The surface that the binder covered on this cupin domain-containing protein from Sciscionella was made mainly of two stretches far apart in sequence: a strand near the N-terminus and a proline-rich loop near the C-terminus. The binder was a nanobody, numbered here sequentially along its chain rather than by an antibody scheme. All structures and binding effects were predicted from computer-built interfaces, and none was measured.

Target sequence: MAERQGSIITEIGSWPLDGLPGKEIRLLTVEYPAGVHTPPHRHPGWQLIYVLEGRVTSRMEGEPVQRYEAGQHWFEPREHLHLDAGNDTAERAKILVAYVTEPGQPILVPEV

Starting nanobody: QVQLVESGGGVVQTGDSLMLSCTVSGHVSKAYSMGWFRQTPRKQREFVAAINDALGITIYGNSVKGRFTVSRDNAKNMVYLRMNSLKPEDTAVYFCAVGKGLSFSSSPLDQILYWGQGTQVTVSS

Folding the sequences together gives this model.
């Protein structure tokens, strides 16, 4: 059968942060097919996001909905509840994520 | 207790396809991720692919993106890894794994709850 319709993450690499014991940086891409959104979740680490293709929607708890187009970036602090992350357009979207956390921590934890 | 048993490994040629299966006995929460790691001699285990149904996400290591597909059959309690366009570099022991959230990375993780015993894949040139 066909591939899943959800978002697709590619882990490009991870490295210990030189000079910052107990921290690592992971480089990821996230592809959002048209209309795909990630359910509420948290990130133990912080992240910087750069939009590679299309437009993505992001809503953090306590903040209004934000939209970012290719060439734009934003920062997400640790442990903040991410209420919505996705693509409400008819085109594919893709982001680049630099994620910093302690080794062994997950990149996403579902809010259940 | 959860047990994971891999199958489908073997010897194939460069360019071939192969599908690995992981039979899961016991209950695994939909909030957990299920996926695959691989290990060659003299190297640490490398993350290959994982799926998390609660998040609606699949995740792949860079070296396998576009060639490998992870999937899950909840009715059969199975996890699959379809491997296309195999290369000699894909030669490894492949392990099924279960972990919390999307914790699968290239580093050893204390978020992995269960490991299978592994199945050998050998890709001849």
């Amino acid at each position: 059968m066909a591939e899943r319709q959800g978002s697709i993450i590619t882990e490009i690499g991870s490295w210990p942060l030189d000079g910052l014991p107990g921290k690592e940086i992971r480089l990821l891409t996230v592809e959002y097919p048209a209309g795909v959104h990630t359910p509420p979740h948290r990130h133990p680490g912080w992240q910087l996001i750069y939009v590679l293709e299309g437009r993505v929607t992001s809503r953090m708890e306590g903040e209004p909905v934000q939209r970012y187009e290719a060439g734009q970036h934003w920062f997400e602090p640790r442990e903040h509840l991410h209420l919505d992350a996705g693509n409400d357009t008819a085109e594919r979207a893709k982001i680049l994520v630099a994620y910093v956390t302690e080794p062994g921590q997950p990149i996403l934890v579902p809010e259940v | 207790q959860v047990q994971l048993v891999e199958s489908g490994g073997g010897v194939v040629q460069t360019g071939d396809s192969l599908m690995l299966s992981c039979t899961v006995s016991g209950h695994v929460s939909k909030a957990y991720s299920m996926g695959w790691f691989r290990q060659t001699p003299r190297k640490q285990r490398e993350f290959v692919a994982a799926i998390n149904d609660a998040l609606g996400i699949t995740i792949y290591g860079n070296s396998v993106k576009g060639r490998f597909t992870v999937s899950r059959d909840n009715a059969k309690n199975m996890v699959y890894l379809r491997m296309n366009s195999l290369k000699p570099e894909d030669t490894a022991v492949y392990f099924c794994a279960v972990g919390k959230g999307l914790s699968f990375s290239s580093s050893p993780l204390d978020q992995i709850l269960y490991w299978g015993q592994g199945t050998q894949v050998t890709v001849s040139s």

In the starting model, the nanobody's CDR2 and adjoining framework ran alongside the target's strand, making backbone hydrogen bonds to S7, I9 and E11. The binder's I57 and I59 rested on the target's I9, and its L55 on the target's L108 and P110. CDR3 reached the target's P106, I107, R26 and S14. This design served as the running best until another surpassed it.

The model suggested that A to N at position 31, D to E at 53 and Q to Y at 111 together left affinity about where it was. In CDR1, residue 31 only grazed the target in either form, and in CDR2 neither acid at 53 found a steady partner. In CDR3, Y111 hydrogen-bonded to the target's Q105 and lay against Q105 and P106, where glutamine had merely brushed G104. These new contacts brought no net gain, and the substitutions were dropped.

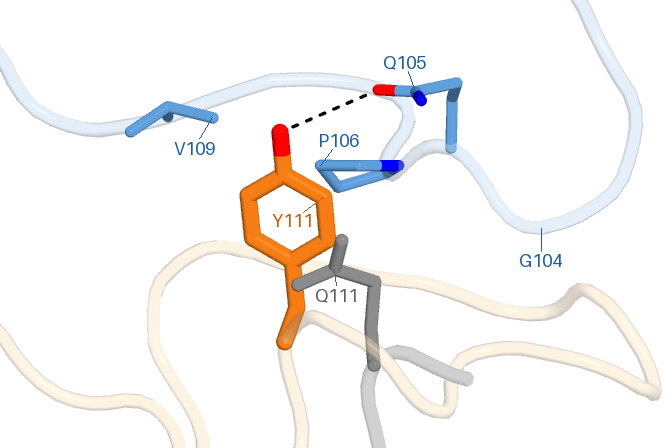
Q to Y at position 111 beside the target's G104, Q105, P106 and V109, with the old side chain gray, the new one orange and target residues blue. Each close-up shows one of several predicted models, with close polar atoms joined by dashes; the text follows the consensus of the predictions, so the two can differ.

Where S to R at position 103 and S to V at 105 were made in CDR3, predicted affinity slipped. Arginine lay against the target's P106 as serine had. V105 gave up a hydrogen bond to the target's R26 and leaned on E11 and I107 instead. A greasy side chain among charged groups may have been costly, as may a new positive charge near R26. Neither substitution was kept.

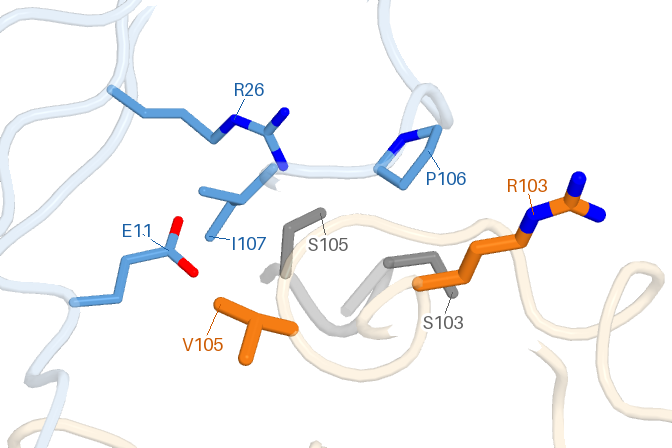
S to V at position 105 and S to R at 103, with the target's E11, R26, P106 and I107.

Modeling suggested that, upon L to M at position 102 and D to G at 110, the binder retained its affinity. M102 preserved the backbone hydrogen bond to the target's I107 and added backbone bonding and packing with L108, while glycine lost the aspartate's faint touch on G104. The binder's A54 and I57 also settled against the target's loop. The closer packing yielded no clear advantage, so the running best stood.

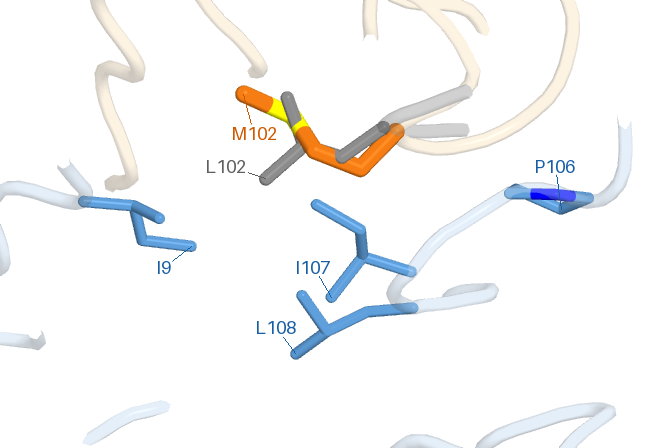
L to M at position 102, with the target's I9, P106, I107 and L108.

Predicted binding after K to R at position 100 was essentially unchanged. This CDR3 lysine had no stable partner, and arginine only skimmed the target's P106. Exchanging like charges at the margin apparently mattered little, and lysine stayed.

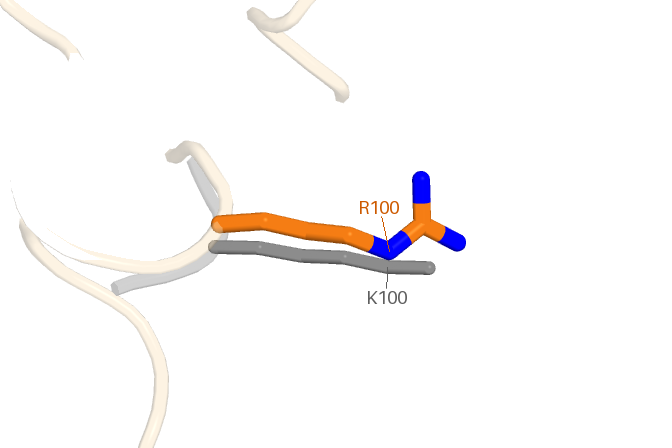
K to R at position 100, with no target residue near enough to draw.

The model suggested that L to R at position 55, I to Q at 59 and S to T at 103 left affinity far lower. The original residues had rested on the target's L108 and P110, I9, and P106, respectively. The variant could not be placed reliably, so its contacts were unknown. Putting charged or polar groups on hydrophobic partners was a plausible cause, though no single substitution could be blamed. All were discarded.

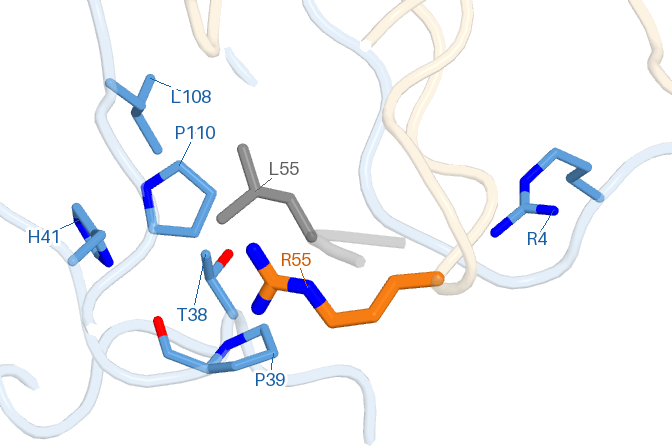
L to R at position 55, with the variant laid onto the earlier pose near the target's R4, T38, P39, H41, L108 and P110.

Where F to S at position 104 was made, modeled affinity climbed. The CDR3 phenylalanine had scarcely reached the target's E11, whereas serine nestled against it and hydrogen-bonded through both backbone and side chain. A small polar residue probably suited the carboxylate better than an aromatic ring did. The binder's I59 gained packing on the target's I107, although its I57 and S103 eased off I9 and P106. This design became the running best.

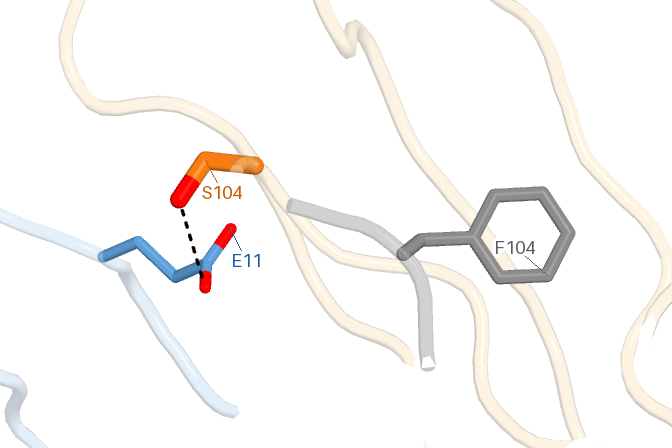
F to S at position 104 beside the target's E11, with the old binder laid onto the new pose.

Modeling suggested that, upon S to M at position 103 and D to E at 110, the binder gained affinity. Neither new residue held a steady contact, and of the old pair only serine had even grazed the target. Nearby, the binder's S105 gained backbone and side-chain hydrogen bonds to the target's E11 as S104 lost its side-chain bond, and I57 returned to the target's I9 while I59 left I107. The benefit may thus have come indirectly, from a resettling of CDR3. Both substitutions passed into the running best.

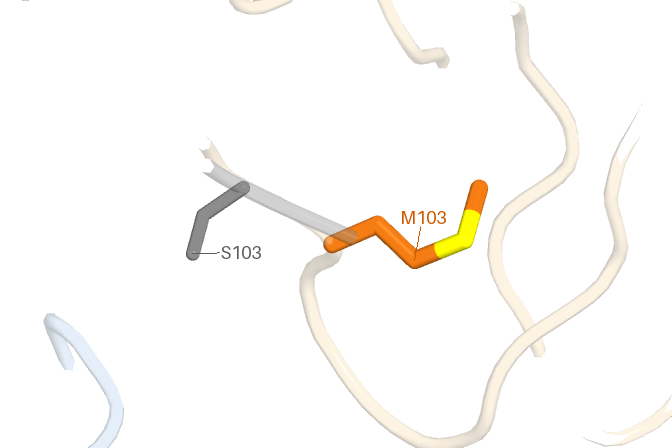
S to M at position 103, with the old binder laid onto the new pose and no target residue near enough to draw.

Binding after S to G at position 105 was predicted to hold steady. Glycine lost the hydroxyl's hydrogen bond to the target's E11 but kept the one made by the backbone, which suggested that the hydroxyl was dispensable. With nothing gained, serine remained.

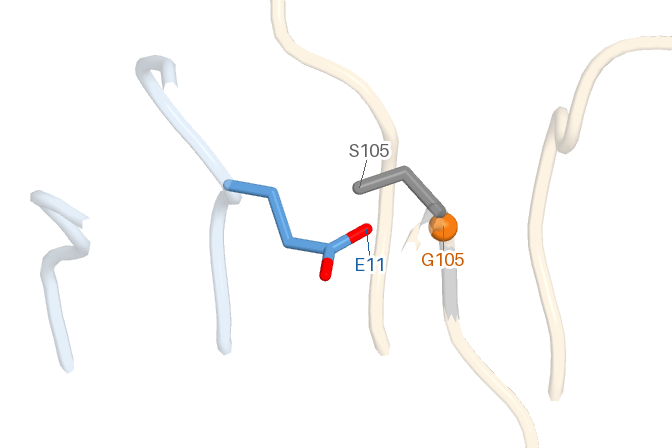
S to G at position 105, beside the target's E11.

The model suggested that I to K at position 57 and L to I at 102 left affinity much lower than before. The binder adopted a different pose. Lysine found no lasting partner where isoleucine had covered the target's I9, and residue 102 moved from the target's I107 to H73 and F75. Losing a hydrophobic anchor, or branching the CDR3 side chain nearer its backbone, could have unsettled the original arrangement. The pair was set aside.

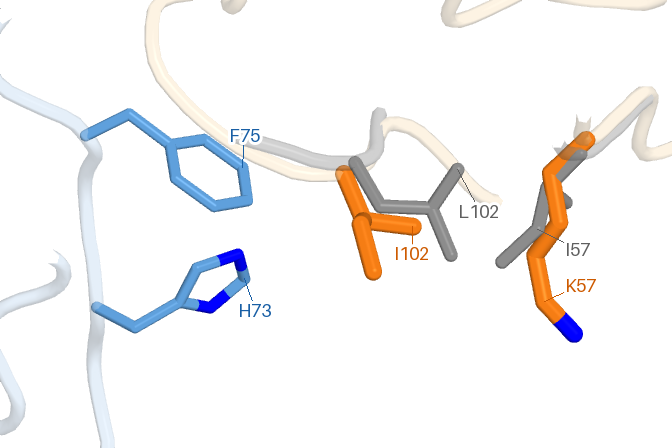
L to I at position 102 and I to K at 57, with the target's H73 and F75 and the old binder laid onto the new pose.

Where Q to R at position 111 was made, computed affinity was preserved. Neither side chain engaged the target steadily, so the added charge presumably faced solvent. The running best kept glutamine.

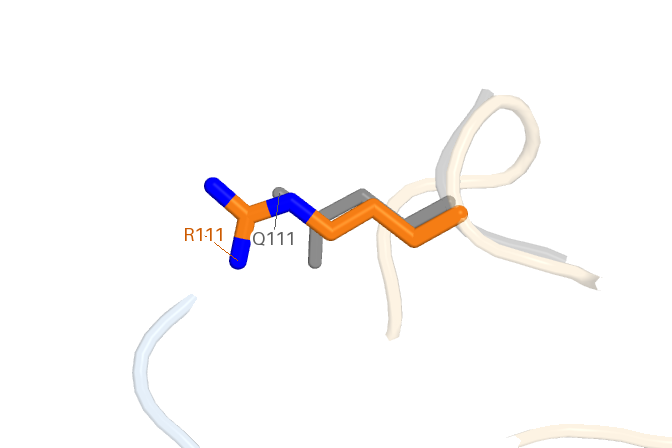
Q to R at position 111, with no target residue near enough to draw.

Modeling suggested that, upon L to M at position 55, I to T at 59 and S to G at 106, the binder lost much of its affinity. Methionine kept the target's P110 but traded L108 for P39. Threonine still met the target's I9 and E11, with less nonpolar surface to offer. Glycine forfeited the serine's hydrogen bonds to the target's R26 and the backbone of Q105. Any of these changes could have outweighed the contacts gained elsewhere, and none was retained.

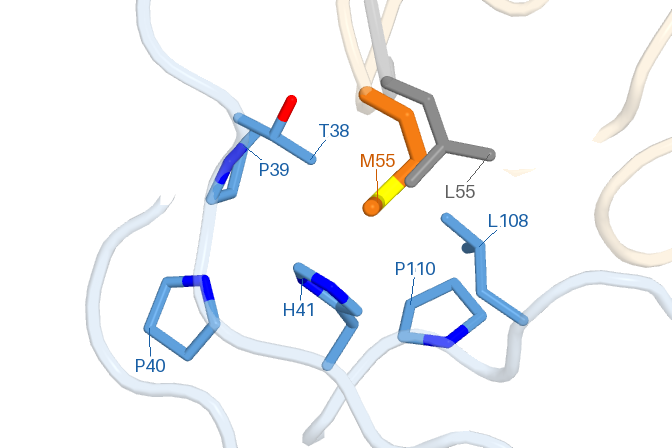
L to M at position 55, with the target's T38, P39, P40, H41, L108 and P110.

Predicted binding after A to L at position 54, I to N at 57 and T to W at 58, all in CDR2, was sharply reduced. Leucine reached the target's P110, where alanine had only brushed P39. Tryptophan kept the backbone pairing and spread over the target's R4, Q5 and G6. Asparagine still touched the target's I9, but set a polar amide against hydrocarbon. That mismatch, or the added bulk, may have explained the loss, and the design was abandoned.

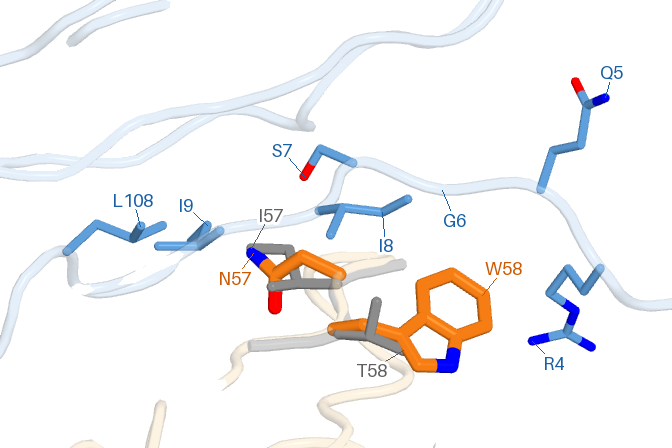
T to W at position 58 and I to N at 57, with the target's R4 through I9 and L108.

The model suggested that I to Y at position 57, on its own, left affinity far lower. Tyrosine still lay on the target's I9 and also reached S7, so the contacts alone did not explain the fall. Together with the lysine and asparagine variants, it implied that the site favored a compact aliphatic shape. Isoleucine stayed.

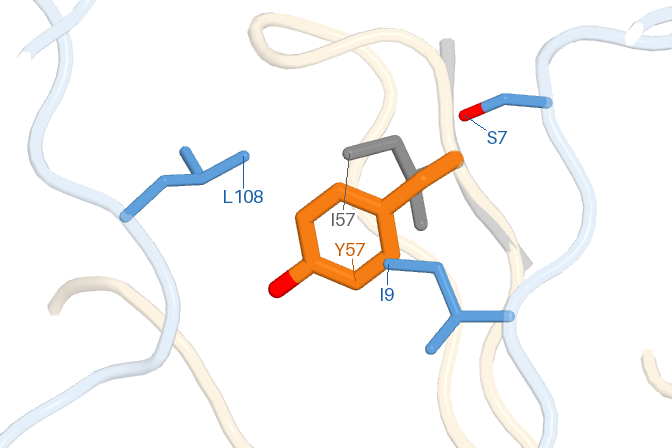
I to Y at position 57, with the target's S7, I9 and L108.

Where G to D at position 56, K to R at 100 and G to Y at 101 were made, predicted affinity rose. In CDR2, D56 kept the backbone bond to the target's S7, packed against G6 and formed a salt bridge with R4. In CDR3, Y101 laid its ring on the target's P106, V109 and P110, which glycine had left unused. The binder's I57 and L102 also closed onto the target's L108, and its S106 onto R26. R100 had no steady contact and had been neutral alone earlier, so the aspartate and tyrosine were the likelier contributors, in unknown shares. All three entered the running best.

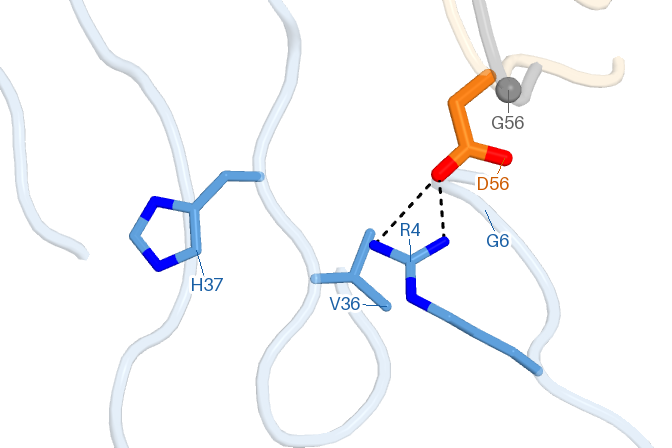
G to D at position 56, with the target's R4, G6, V36 and H37.

Modeling suggested that, upon I to T at position 57 and I to H at 59, the binder lost a great deal of affinity. Both residues still touched the target's I9, and they added hydrogen bonds to S7 and E11, respectively. However, residue 57 and L102 lost hold of the target's L108, and the framework's N62 lost its backbone bond to E11. The new polar bonds apparently could not replace the isoleucines' packing, and the running best stood.

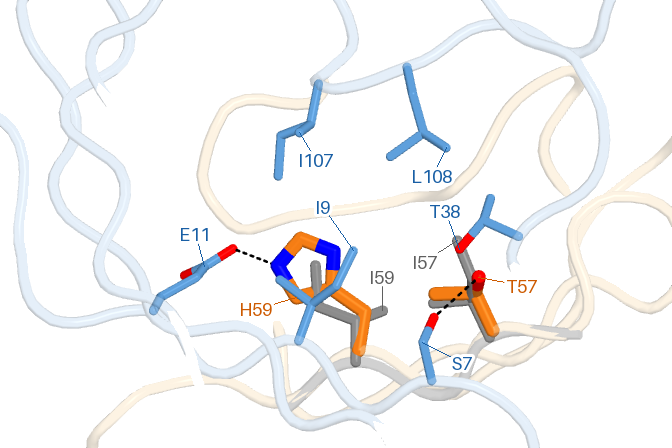
I to H at position 59 and I to T at 57, with the target's S7, I9, E11, T38, I107 and L108.

Binding after I to V at position 59, S to L at 104 and S to T at 106 was predicted to be greatly reduced. The shorter valine kept the target's I9 but no longer reached E11. Leucine pressed on the target's E11 and I107, which serine had only grazed, while threonine preserved the contacts with R26. The binder's N62 again lost its backbone bond, and Y101 slipped off the target's P110. Hydrophobic bulk beside E11 may have been unwelcome, as with phenylalanine earlier, but its effect was not isolated. These substitutions were not adopted.

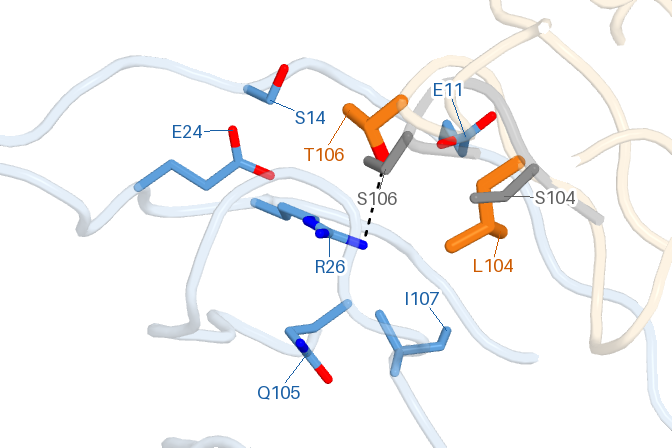
S to T at position 106 and S to L at 104, with the target's E11, S14, E24, R26, Q105 and I107.

The best design overall therefore carried G to D at 56, K to R at 100, G to Y at 101, S to M at 103, F to S at 104 and D to E at 110. It had a confidently modeled interface and was predicted to bind far better than the starting nanobody.

Final nanobody: QVQLVESGGGVVQTGDSLMLSCTVSGHVSKAYSMGWFRQTPRKQREFVAAINDALDITIYGNSVKGRFTVSRDNAKNMVYLRMNSLKPEDTAVYFCAVGRYLMSSSSPLEQILYWGQGTQVTVSS

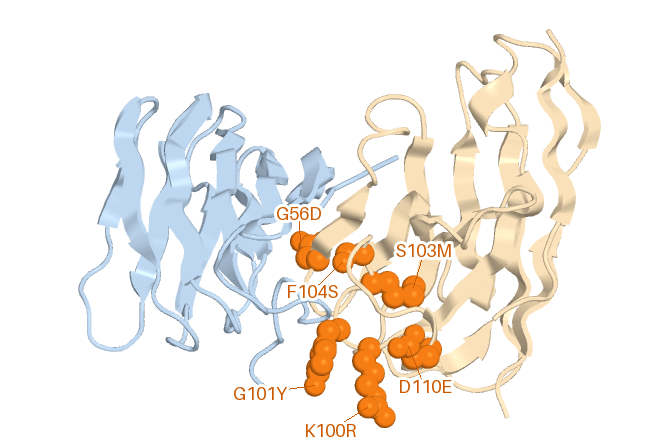
The final complex, with the target pale blue, the binder pale orange and side chains that differ from the start as orange spheres.

The predictions favored a binder that paired its backbone, at positions 56, 58, 60 and 62, with the target's strand from S7 to E11, and covered the adjacent hydrophobic surface with well-fitted aliphatic side chains. Isoleucine at 57, on the target's I9 and L108, had the clearest support. Every design that replaced I59 or L55 also fared far worse, though always with other substitutions present. Aspartate at 56 facing the target's R4 and tyrosine at 101 on its proline-rich loop were favored as a pair, with leucine at 102 resting on the target's L108.

Around the target's E11 and R26, the models preferred small residues able to hydrogen-bond: serine at 104 and 106, and serine or glycine at 105. Positions 100, 110 and 111 appeared tolerant. The changes to avoid, on these predictions, were polar, charged or aromatic replacements in the aliphatic CDR2 patch and bulky hydrophobic groups beside the target's E11, even when they added contacts.